A tryptophan in a loop near the C-terminus is the most distinctive residue of this site, which otherwise runs mainly across a row of helices. The target was a HEAT repeat domain-containing protein from Streptomycetaceae, possibly a single domain of it, and the binder was a 70-residue helical miniprotein. All structures, contacts and binding outcomes described here were predicted by computation, and none was measured.

Target sequence: MIAADAHLPITLLDDPDPGIREVAAYALAAASSRAGEISAALHARFRVEDHARVRAGMLLAIAQLAREHRHEDATAFTRALWSDPARPAEVRVGAALGWLCQVDDPVPDTLRTTIEESVTPELCRLLSPSPWMRQVDDRGAEGLPHTLWQMLDPDTWPGPPEPVF

Starting binder: RERYWKFFKGMSIIALVVLSEFIALVQKEMKKRGFKSLEEFKKTKYYKKLREKLLKKFEKEVEKLKKEFR

Folding the sequences together gives this model.
Amino acid sequence: MIAADAHLPITLLDDPDPGIREVAAYALAAASSRAGEISAALHARFRVEDHARVRAGMLLAIAQLAREHRHEDATAFTRALWSDPARPAEVRVGAALGWLCQVDDPVPDTLRTTIEESVTPELCRLLSPSPWMRQVDDRGAEGLPHTLWQMLDPDTWPGPPEPVF
Amino acid sequence: RERYWKFFKGMSIIALVVLSEFIALVQKEMKKRGFKSLEEFKKTKYYKKLREKLLKKFEKEVEKLKKEFR
Repeated sequence: MIAADAHLPITLLDDPDPGIREVAAYALAAASSRAGEISAALHARFRVEDHARVRAGMLLAIAQLAREHRHEDATAFTRALWSDPARPAEVRVGAALGWLCQVDDPVPDTLRTTIEESVTPELCRLLSPSPWMRQVDDRGAEGLPHTLWQMLDPDTWPGPPEPVF
Repeated sequence: RERYWKFFKGMSIIALVVLSEFIALVQKEMKKRGFKSLEEFKKTKYYKKLREKLLKKFEKEVEKLKKEFR
């Protein structure tokens, strides 16, 4: 259904409801066909998207689609965004998360710096309603920092609370 | 990193399923009510109800997914 009628999910990227735009982006990221057309539509909507939460989610959708279809241009695209200090924090963090999900390379020091500079209580509150940013750990405003530190330093992240002796 | 990618992939598949159901329901309701234009139908209370149903179902299914990654 979705593959045969890709136009309908793409037109939902322009829905007046930001929740619908976000779900449409995530659904399009799961596409098995027409990945080039879908990537172009996601990029086009990202450029005009004013809702910070949806903007970050579209970067994740772009990254996932690129990983599934081996679109190497998206790796450079996300790196250009998270490394640019002039970009809004939700764009830098969304692009950083997208990059981390696309590649297995060691985490660059500049990406760590970007996270340290950009992840503030204000950004966490802004992004906490996002199902992905919040829902992995369900810690509300703390979910985003927790998720990021798990991805950045998995060996040093203290896991669940330790038993007390 | 792989664990969080797998979570997002699962969430995107859920989004695909629930959005496909939503699209089918919108098309069915448009035919039932005699609407030919999606832009016209989007202004109605019928579309707004279907949108709320979609968003609620998506959140519910994502909650189930979170338990797999706990």

The binder's first helix lay along the site, with F7, F8 and M11 gathered around that tryptophan, target W132. Its second and third helices reached target D15 and D17, and the third continued toward the tryptophan's loop. Each round was compared with the reference, the best design up to that point. Edited positions always belong to the binder.

Round 1 combined F to W at position 8 with I to L at position 23, and predicted affinity was essentially unchanged. Both lay in the first helix. Binder F8 had nestled among target Y26, L60, A61, Q64 and W132, whereas the bulkier tryptophan met only L60 and W132. The leucine kept target P9 and L12 but lost L8. Both replacements remained hydrophobic, which may explain the tolerance. Neither was kept.

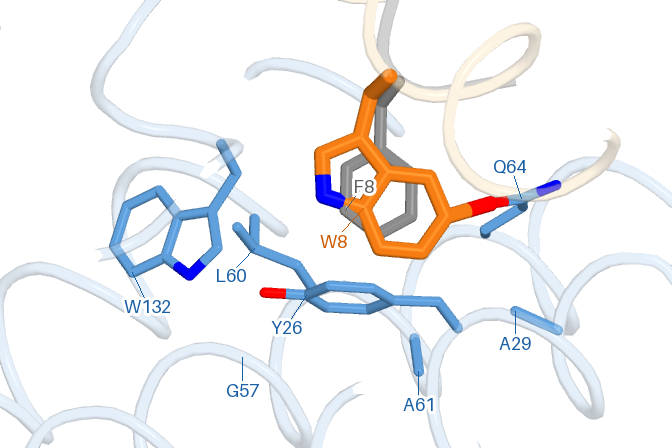
F to W at position 8 near target Y26, L60, Q64 and W132, with the old side chain in gray, the new one in orange and target residues in blue. Each close-up shows one of several predicted models, with close polar atoms joined by dashes; some don't hold up in repeat predictions, and the text doesn't count them.

In round 2, L to Q at position 54 was predicted to be harmless. This third-helix leucine had rested against target I20, while the polar glutamine found no lasting partner. That hydrophobic contact therefore seemed dispensable, perhaps because binder R51 and L55 also covered target I20. The reference stayed as it was.

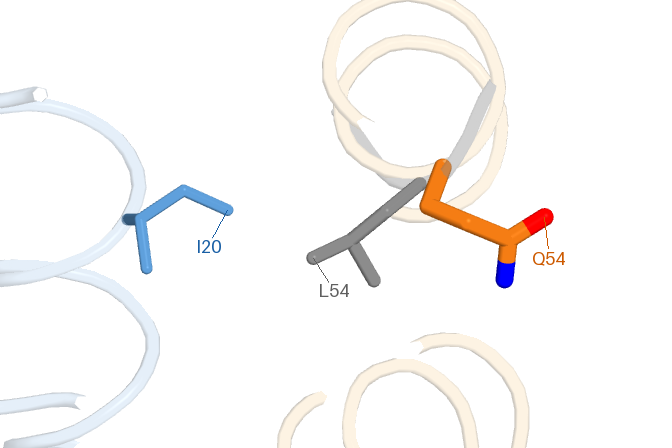
L to Q at position 54, beside target I20.

Round 3, S to T at position 20, left the modelled interface about as good as before. The serine, in the first helix, had touched target I2 near the N-terminus, and the threonine made no consistent contact. The position appeared peripheral, and the edit was set aside.

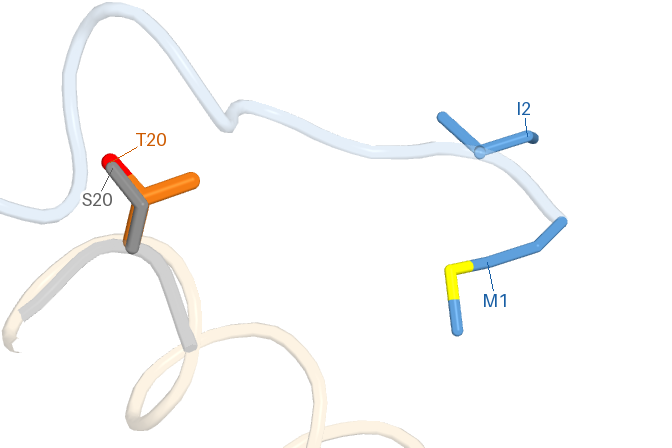
S to T at position 20, with target M1 and I2.

With I to F at position 23 and R to H at position 51 in round 4, predicted affinity was lower. The phenylalanine met the same target residues as the isoleucine: L8, P9 and L12. In the third helix, histidine gave up the arginine's salt bridge to target D17, stayed against I20 and hydrogen-bonded to D15. Either the lost charge or the bulkier ring could have been responsible, and both edits were discarded.

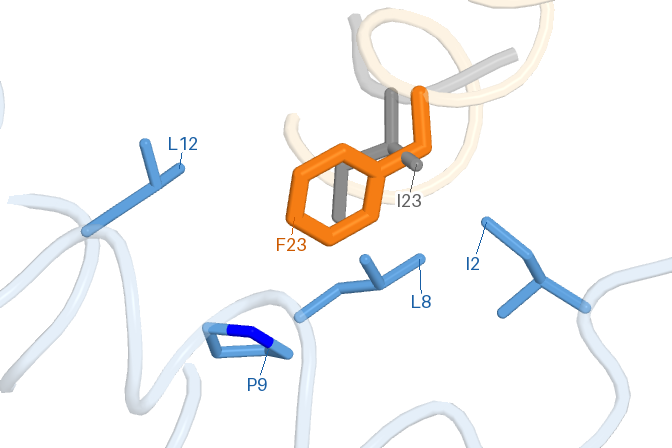
I to F at position 23, among target L8, P9 and L12.

Round 5 paired R to A at position 51 with L to Y at position 55, with no appreciable change in predicted affinity. Alanine retained contact with target I20 but could not form the salt bridge to D17. One helical turn away, tyrosine kept target G19, exchanged I20 for V23 and hydrogen-bonded to E22. The salt bridge was thus not essential, although the tyrosine may have offset its loss. The pair was not adopted.

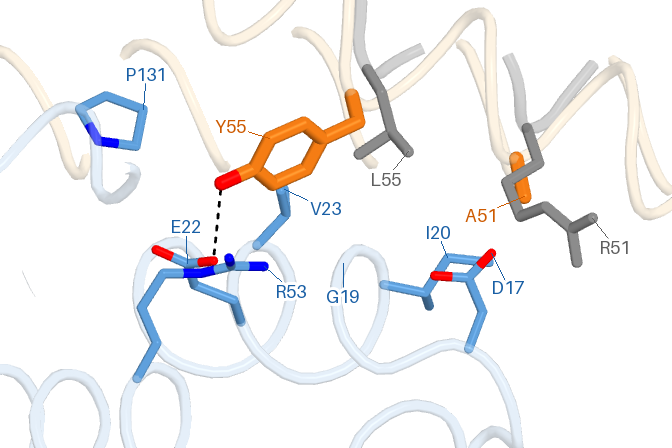
R to A at position 51 and L to Y at position 55, near target D17, G19, I20, E22 and V23.

K to L at position 66, in round 6, was predicted to be neutral. Late in the third helix, the lysine had touched target Q135 and formed a salt bridge with D138. Leucine lay against target R134 and Q135 instead. An ion pair at the rim may be worth little because water competes for both charges. The lysine was retained.

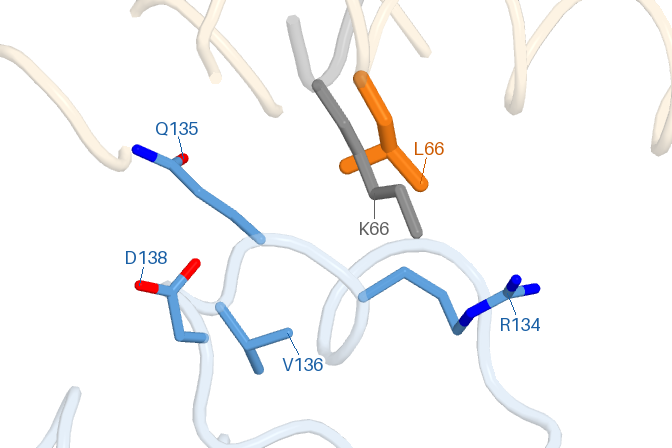
K to L at position 66, alongside target R134, Q135 and D138.

Round 7 introduced A to V at position 15 and R to K at position 51, and the modelled interface deteriorated sharply. Binder A15, midway along the first helix, had sat against target Y26 and A27, and valine also reached V23. The lysine formed a salt bridge with target D15 in place of D17. Elsewhere, binder M11 lost target Y26 and binder L54 lost target I20. Since position 51 had tolerated alanine in round 5, crowding by the branched valine was the likelier cause, though it was not isolated. Both edits were dropped.

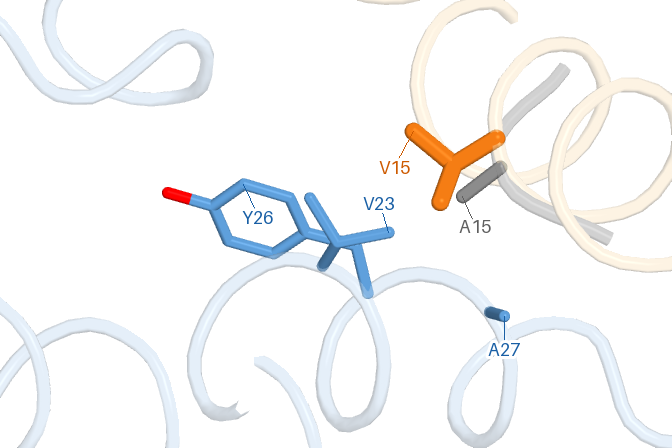
A to V at position 15, facing target V23, Y26 and A27.

In round 8, L to K at position 16 together with K to Q at position 42 gave higher predicted affinity. The new lysine kept the leucine's contacts with target A27 and A30 but not I2. Its long hydrocarbon stem could plausibly cover those alanines while leaving the charge in water. In the second helix, glutamine replaced a salt bridge to target D15 with a hydrogen bond. Binder L19 also gained target V23. Neither edit could be credited alone, and both entered the reference.

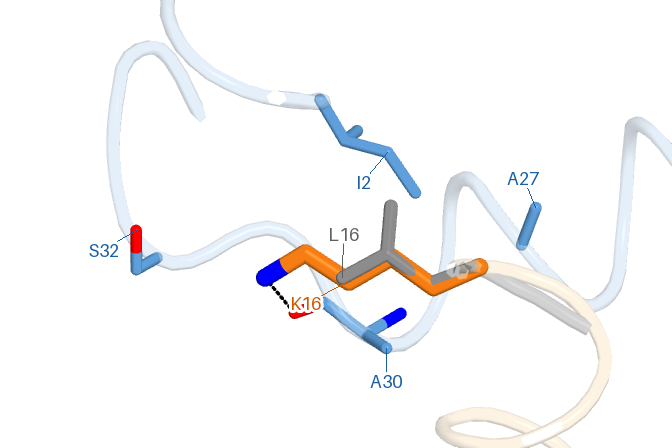
L to K at position 16, near target I2, A27, A30 and S32.

Round 9, F to K at position 8, was predicted to be harmful. Old and new side chains both touched target W132, but farther away binder L19 lost target P9 and V23, and binder F58 lost target P131. Given that tryptophan had been tolerated here, the largely nonpolar surroundings probably suited an aromatic ring better than a charge. The phenylalanine stayed.

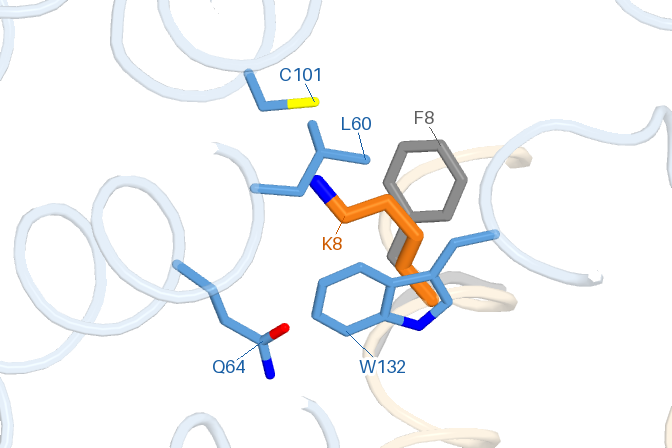
F to K at position 8, with target L60, Q64, C101 and W132.

The edits of round 10 were W to F at position 5 and S to G at position 12, and the modelled interface deteriorated. Early in the first helix, phenylalanine kept target Q64 and R67 but lost the tryptophan's contacts with E68 and C101. Glycine removed the serine's hydrogen bond to target Q64 and only grazed Y26, A27 and A30. It also tends to destabilize helices. This round could not separate the two effects, and neither edit was kept.

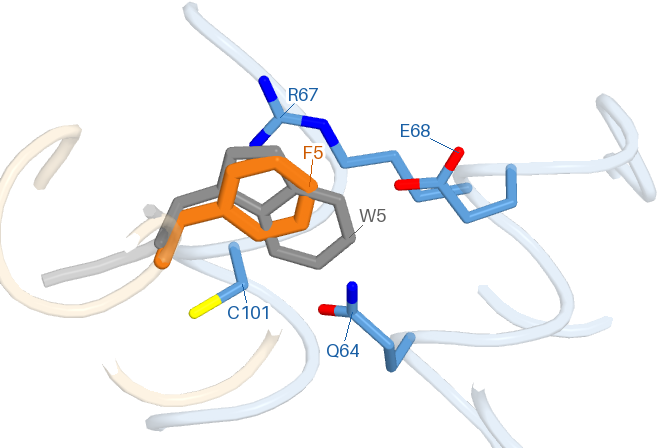
W to F at position 5, beside target Q64, R67, E68 and C101.

Round 11 brought S to N at position 20 and E to R at position 59, and the modelled interface improved. Neither position, in the first and third helices respectively, held a persistent target contact before or after. The only addition was between binder Q27 and target A4, so the contacts did not explain the gain. Reversing the charge at position 59 might have suited this acidic target, but that went untested on its own. Both edits were carried forward.

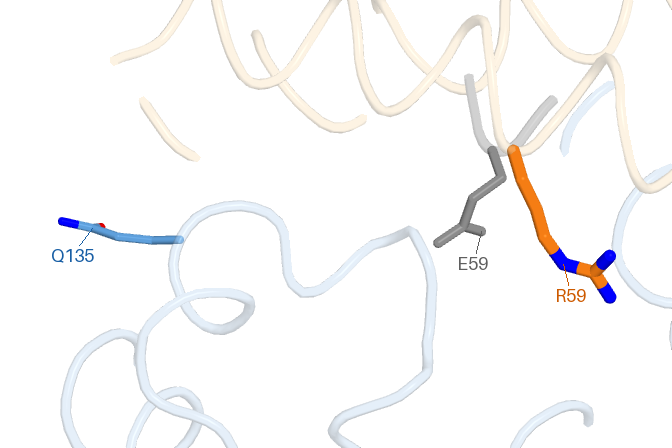
E to R at position 59, shown with target Q135.

In round 12, W to F at position 5 by itself made no real difference to predicted affinity. The smaller ring held target R67 and E68 while losing Q64 and C101. This pointed to the glycine as the likelier liability in round 10, although the reference had since changed. The edit was not retained.

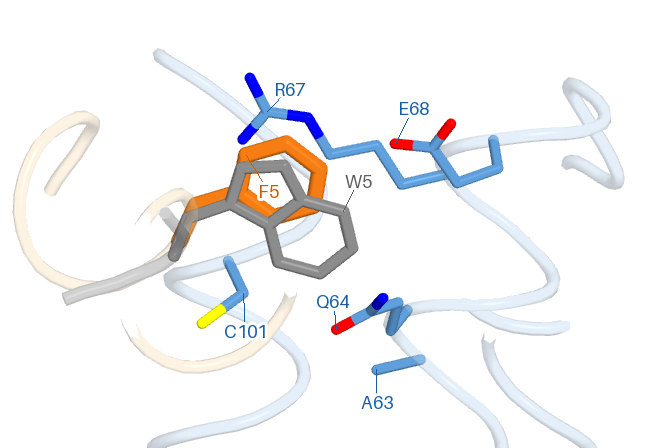
W to F at position 5, near target A63, Q64, R67, E68 and C101.

Predicted affinity was much lower in round 13, after A to P at position 15 and Y to V at position 47. Proline touched target V23 as well as Y26 and A27, but it lacks the backbone hydrogen that a mid-helix residue normally donates. In the third helix, valine lost the tyrosine's hydrogen bond to target D15 and made no stable contact. Binder Y4 and F7 also lost interactions with target W132, suggesting a displaced first helix. Either edit could have contributed, and both were rejected.

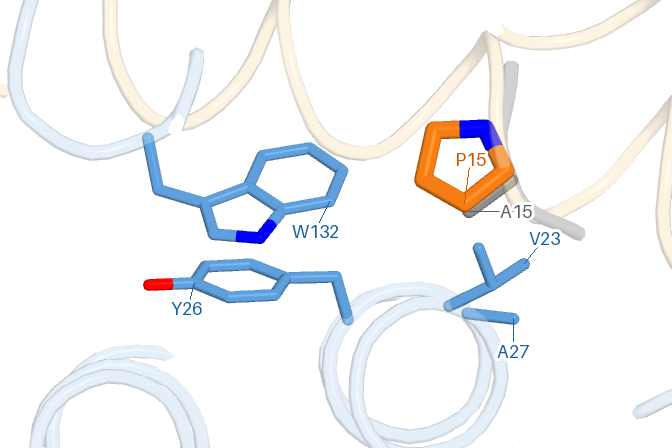
A to P at position 15, with target V23, Y26, A27 and W132.

Round 14, W to Y at position 5, was predicted to be helpful. Tyrosine stayed against target Q64 and R67, gave up C101 and formed a hydrogen bond to E68. Because phenylalanine had brought no gain, the hydroxyl's bond to that carboxylate was the most plausible explanation. Binder F7 and F69 additionally reached target M133 and R134, respectively. This design became the reference.

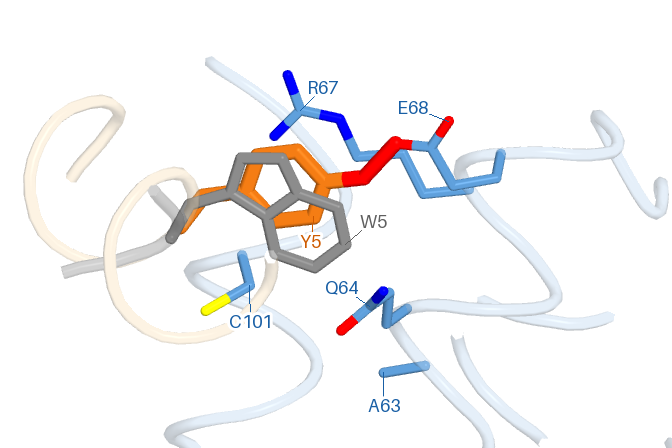
W to Y at position 5, next to target Q64, R67, E68 and C101.

Round 15 combined Y to F at position 4 with K to Y at position 9, and the modelled interface neither improved nor deteriorated. Near the start of the first helix, phenylalanine kept target C101, W132, T147 and M151 and added L60, but lost R134 and the hydrogen bond to the W132 backbone. The new tyrosine lay against target Q64 and E68, without the lysine's salt bridge to E68. Nonpolar contact may have compensated for the lost polar bonds. The reference was unchanged.

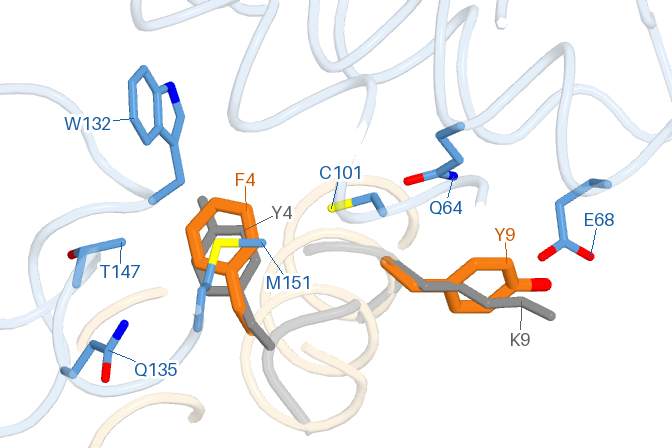
Y to F at position 4 and K to Y at position 9, among target Q64, E68, C101, W132, T147 and M151.

In round 16, K to R at position 9 with S to Q at position 12 was predicted to be harmful. Arginine preserved the salt bridge to target E68 and added a hydrogen bond to the A29 backbone. Glutamine touched target Y26, A29 and Q64 but lost the serine's hydrogen bond to Q64, while binder Y4 lost its bond to the target W132 backbone. As in round 10, replacing the serine accompanied a decline, which suggested a role for its short polar side chain without isolating it. Neither edit was taken forward.

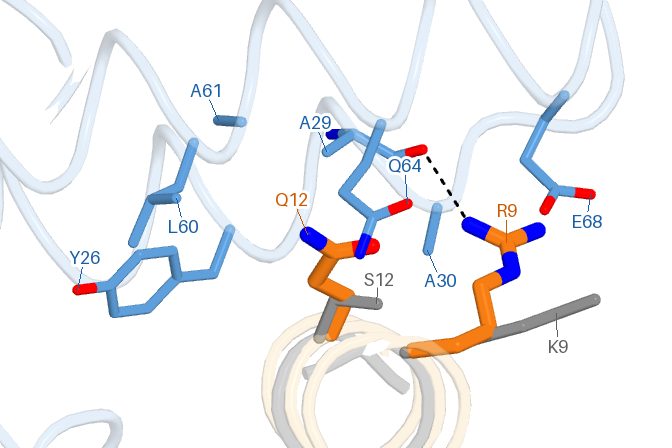
K to R at position 9 and S to Q at position 12, near target Y26, A29, Q64 and E68.

F to M at position 69, in round 17, left predicted affinity at about the same level. At the end of the third helix, methionine lost the ring's contact with target R134 but kept the hydrogen bond to it. That bond came from the binder's backbone, which probably explained why the side chain mattered little. The edit was not kept.

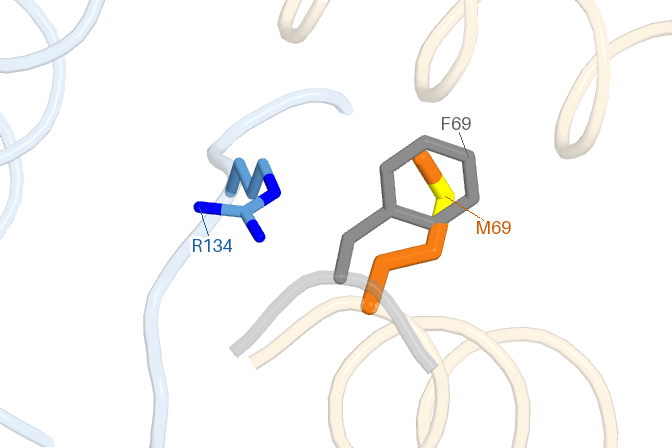
F to M at position 69, beside target R134.

Round 18 made the edits A to F at position 15 and Q to I at position 42, and the modelled interface deteriorated severely. The ring met the same target residues as alanine, Y26 and A27, while binder Y4 lost target C101 and its hydrogen bond to the W132 backbone. Isoleucine traded the glutamine's hydrogen bond to target D15 for contact with P16. Excess bulk at position 15 again seemed likely, but the second edit confounded it. Both were discarded.

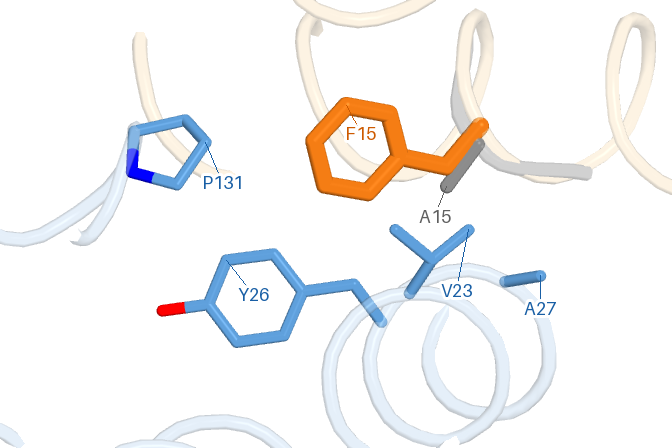
A to F at position 15, facing target V23, Y26, A27 and P131.

In round 19, A to L at position 15 was predicted to be very harmful. Leucine also touched just target Y26 and A27, and binder Y4 suffered the same losses as in round 18. This single edit showed that a change at position 15 sufficed for a large predicted decline. Since leucine is well suited to helices, lack of room was the likely reason, consistent with the valine, proline and phenylalanine variants. The alanine was retained.

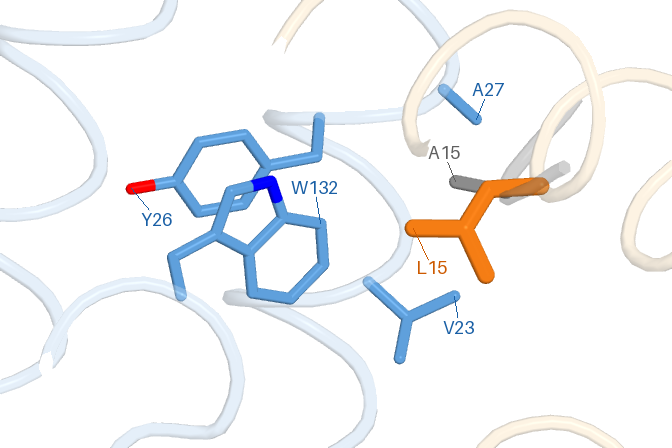
A to L at position 15, against target V23, Y26, A27 and W132.

The best design overall was that of round 14, carrying Y5, K16, N20, Q42 and R59 as its changes from the start. Its predicted affinity was far higher than that of the starting binder, and its interface was modelled with confidence.

Final binder: RERYYKFFKGMSIIAKVVLNEFIALVQKEMKKRGFKSLEEFQKTKYYKKLREKLLKKFRKEVEKLKKEFR

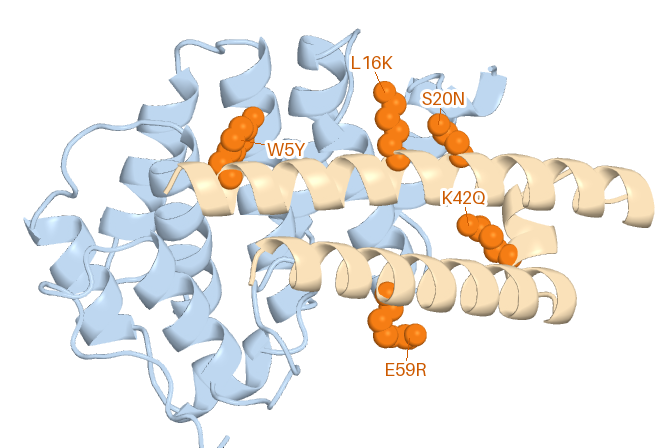
The final complex, with the target in pale blue, the binder in pale orange and side chains that differ from the start as orange spheres.

The predictions favored a long helix fitted closely against the target, with alanine at binder position 15 opposite target Y26 and A27. Around target W132 they favored aromatic residues at binder positions 4 and 8, supported by F7 and M11, which were never varied. Tyrosine was preferred at position 5, where it could hydrogen-bond to target E68, and serine appeared best at position 12, facing target Q64. Binder L19, F22 and I23 covered the hydrophobic patch around target L12, while binder Q42 and Y47 supplied hydrogen bonds to target D15. Binder K16, Q42, N20 and R59 were favored only as the pairs in which they arrived.

The predictions argued most strongly against anything larger than alanine at position 15, then against lysine at position 8 and, less certainly, against replacing binder S12. Positions 54, 66 and 69 tolerated the substitutions tried. Overall, close fit and well-placed hydrogen bonds appeared to matter more to predicted binding than added bulk or peripheral salt bridges.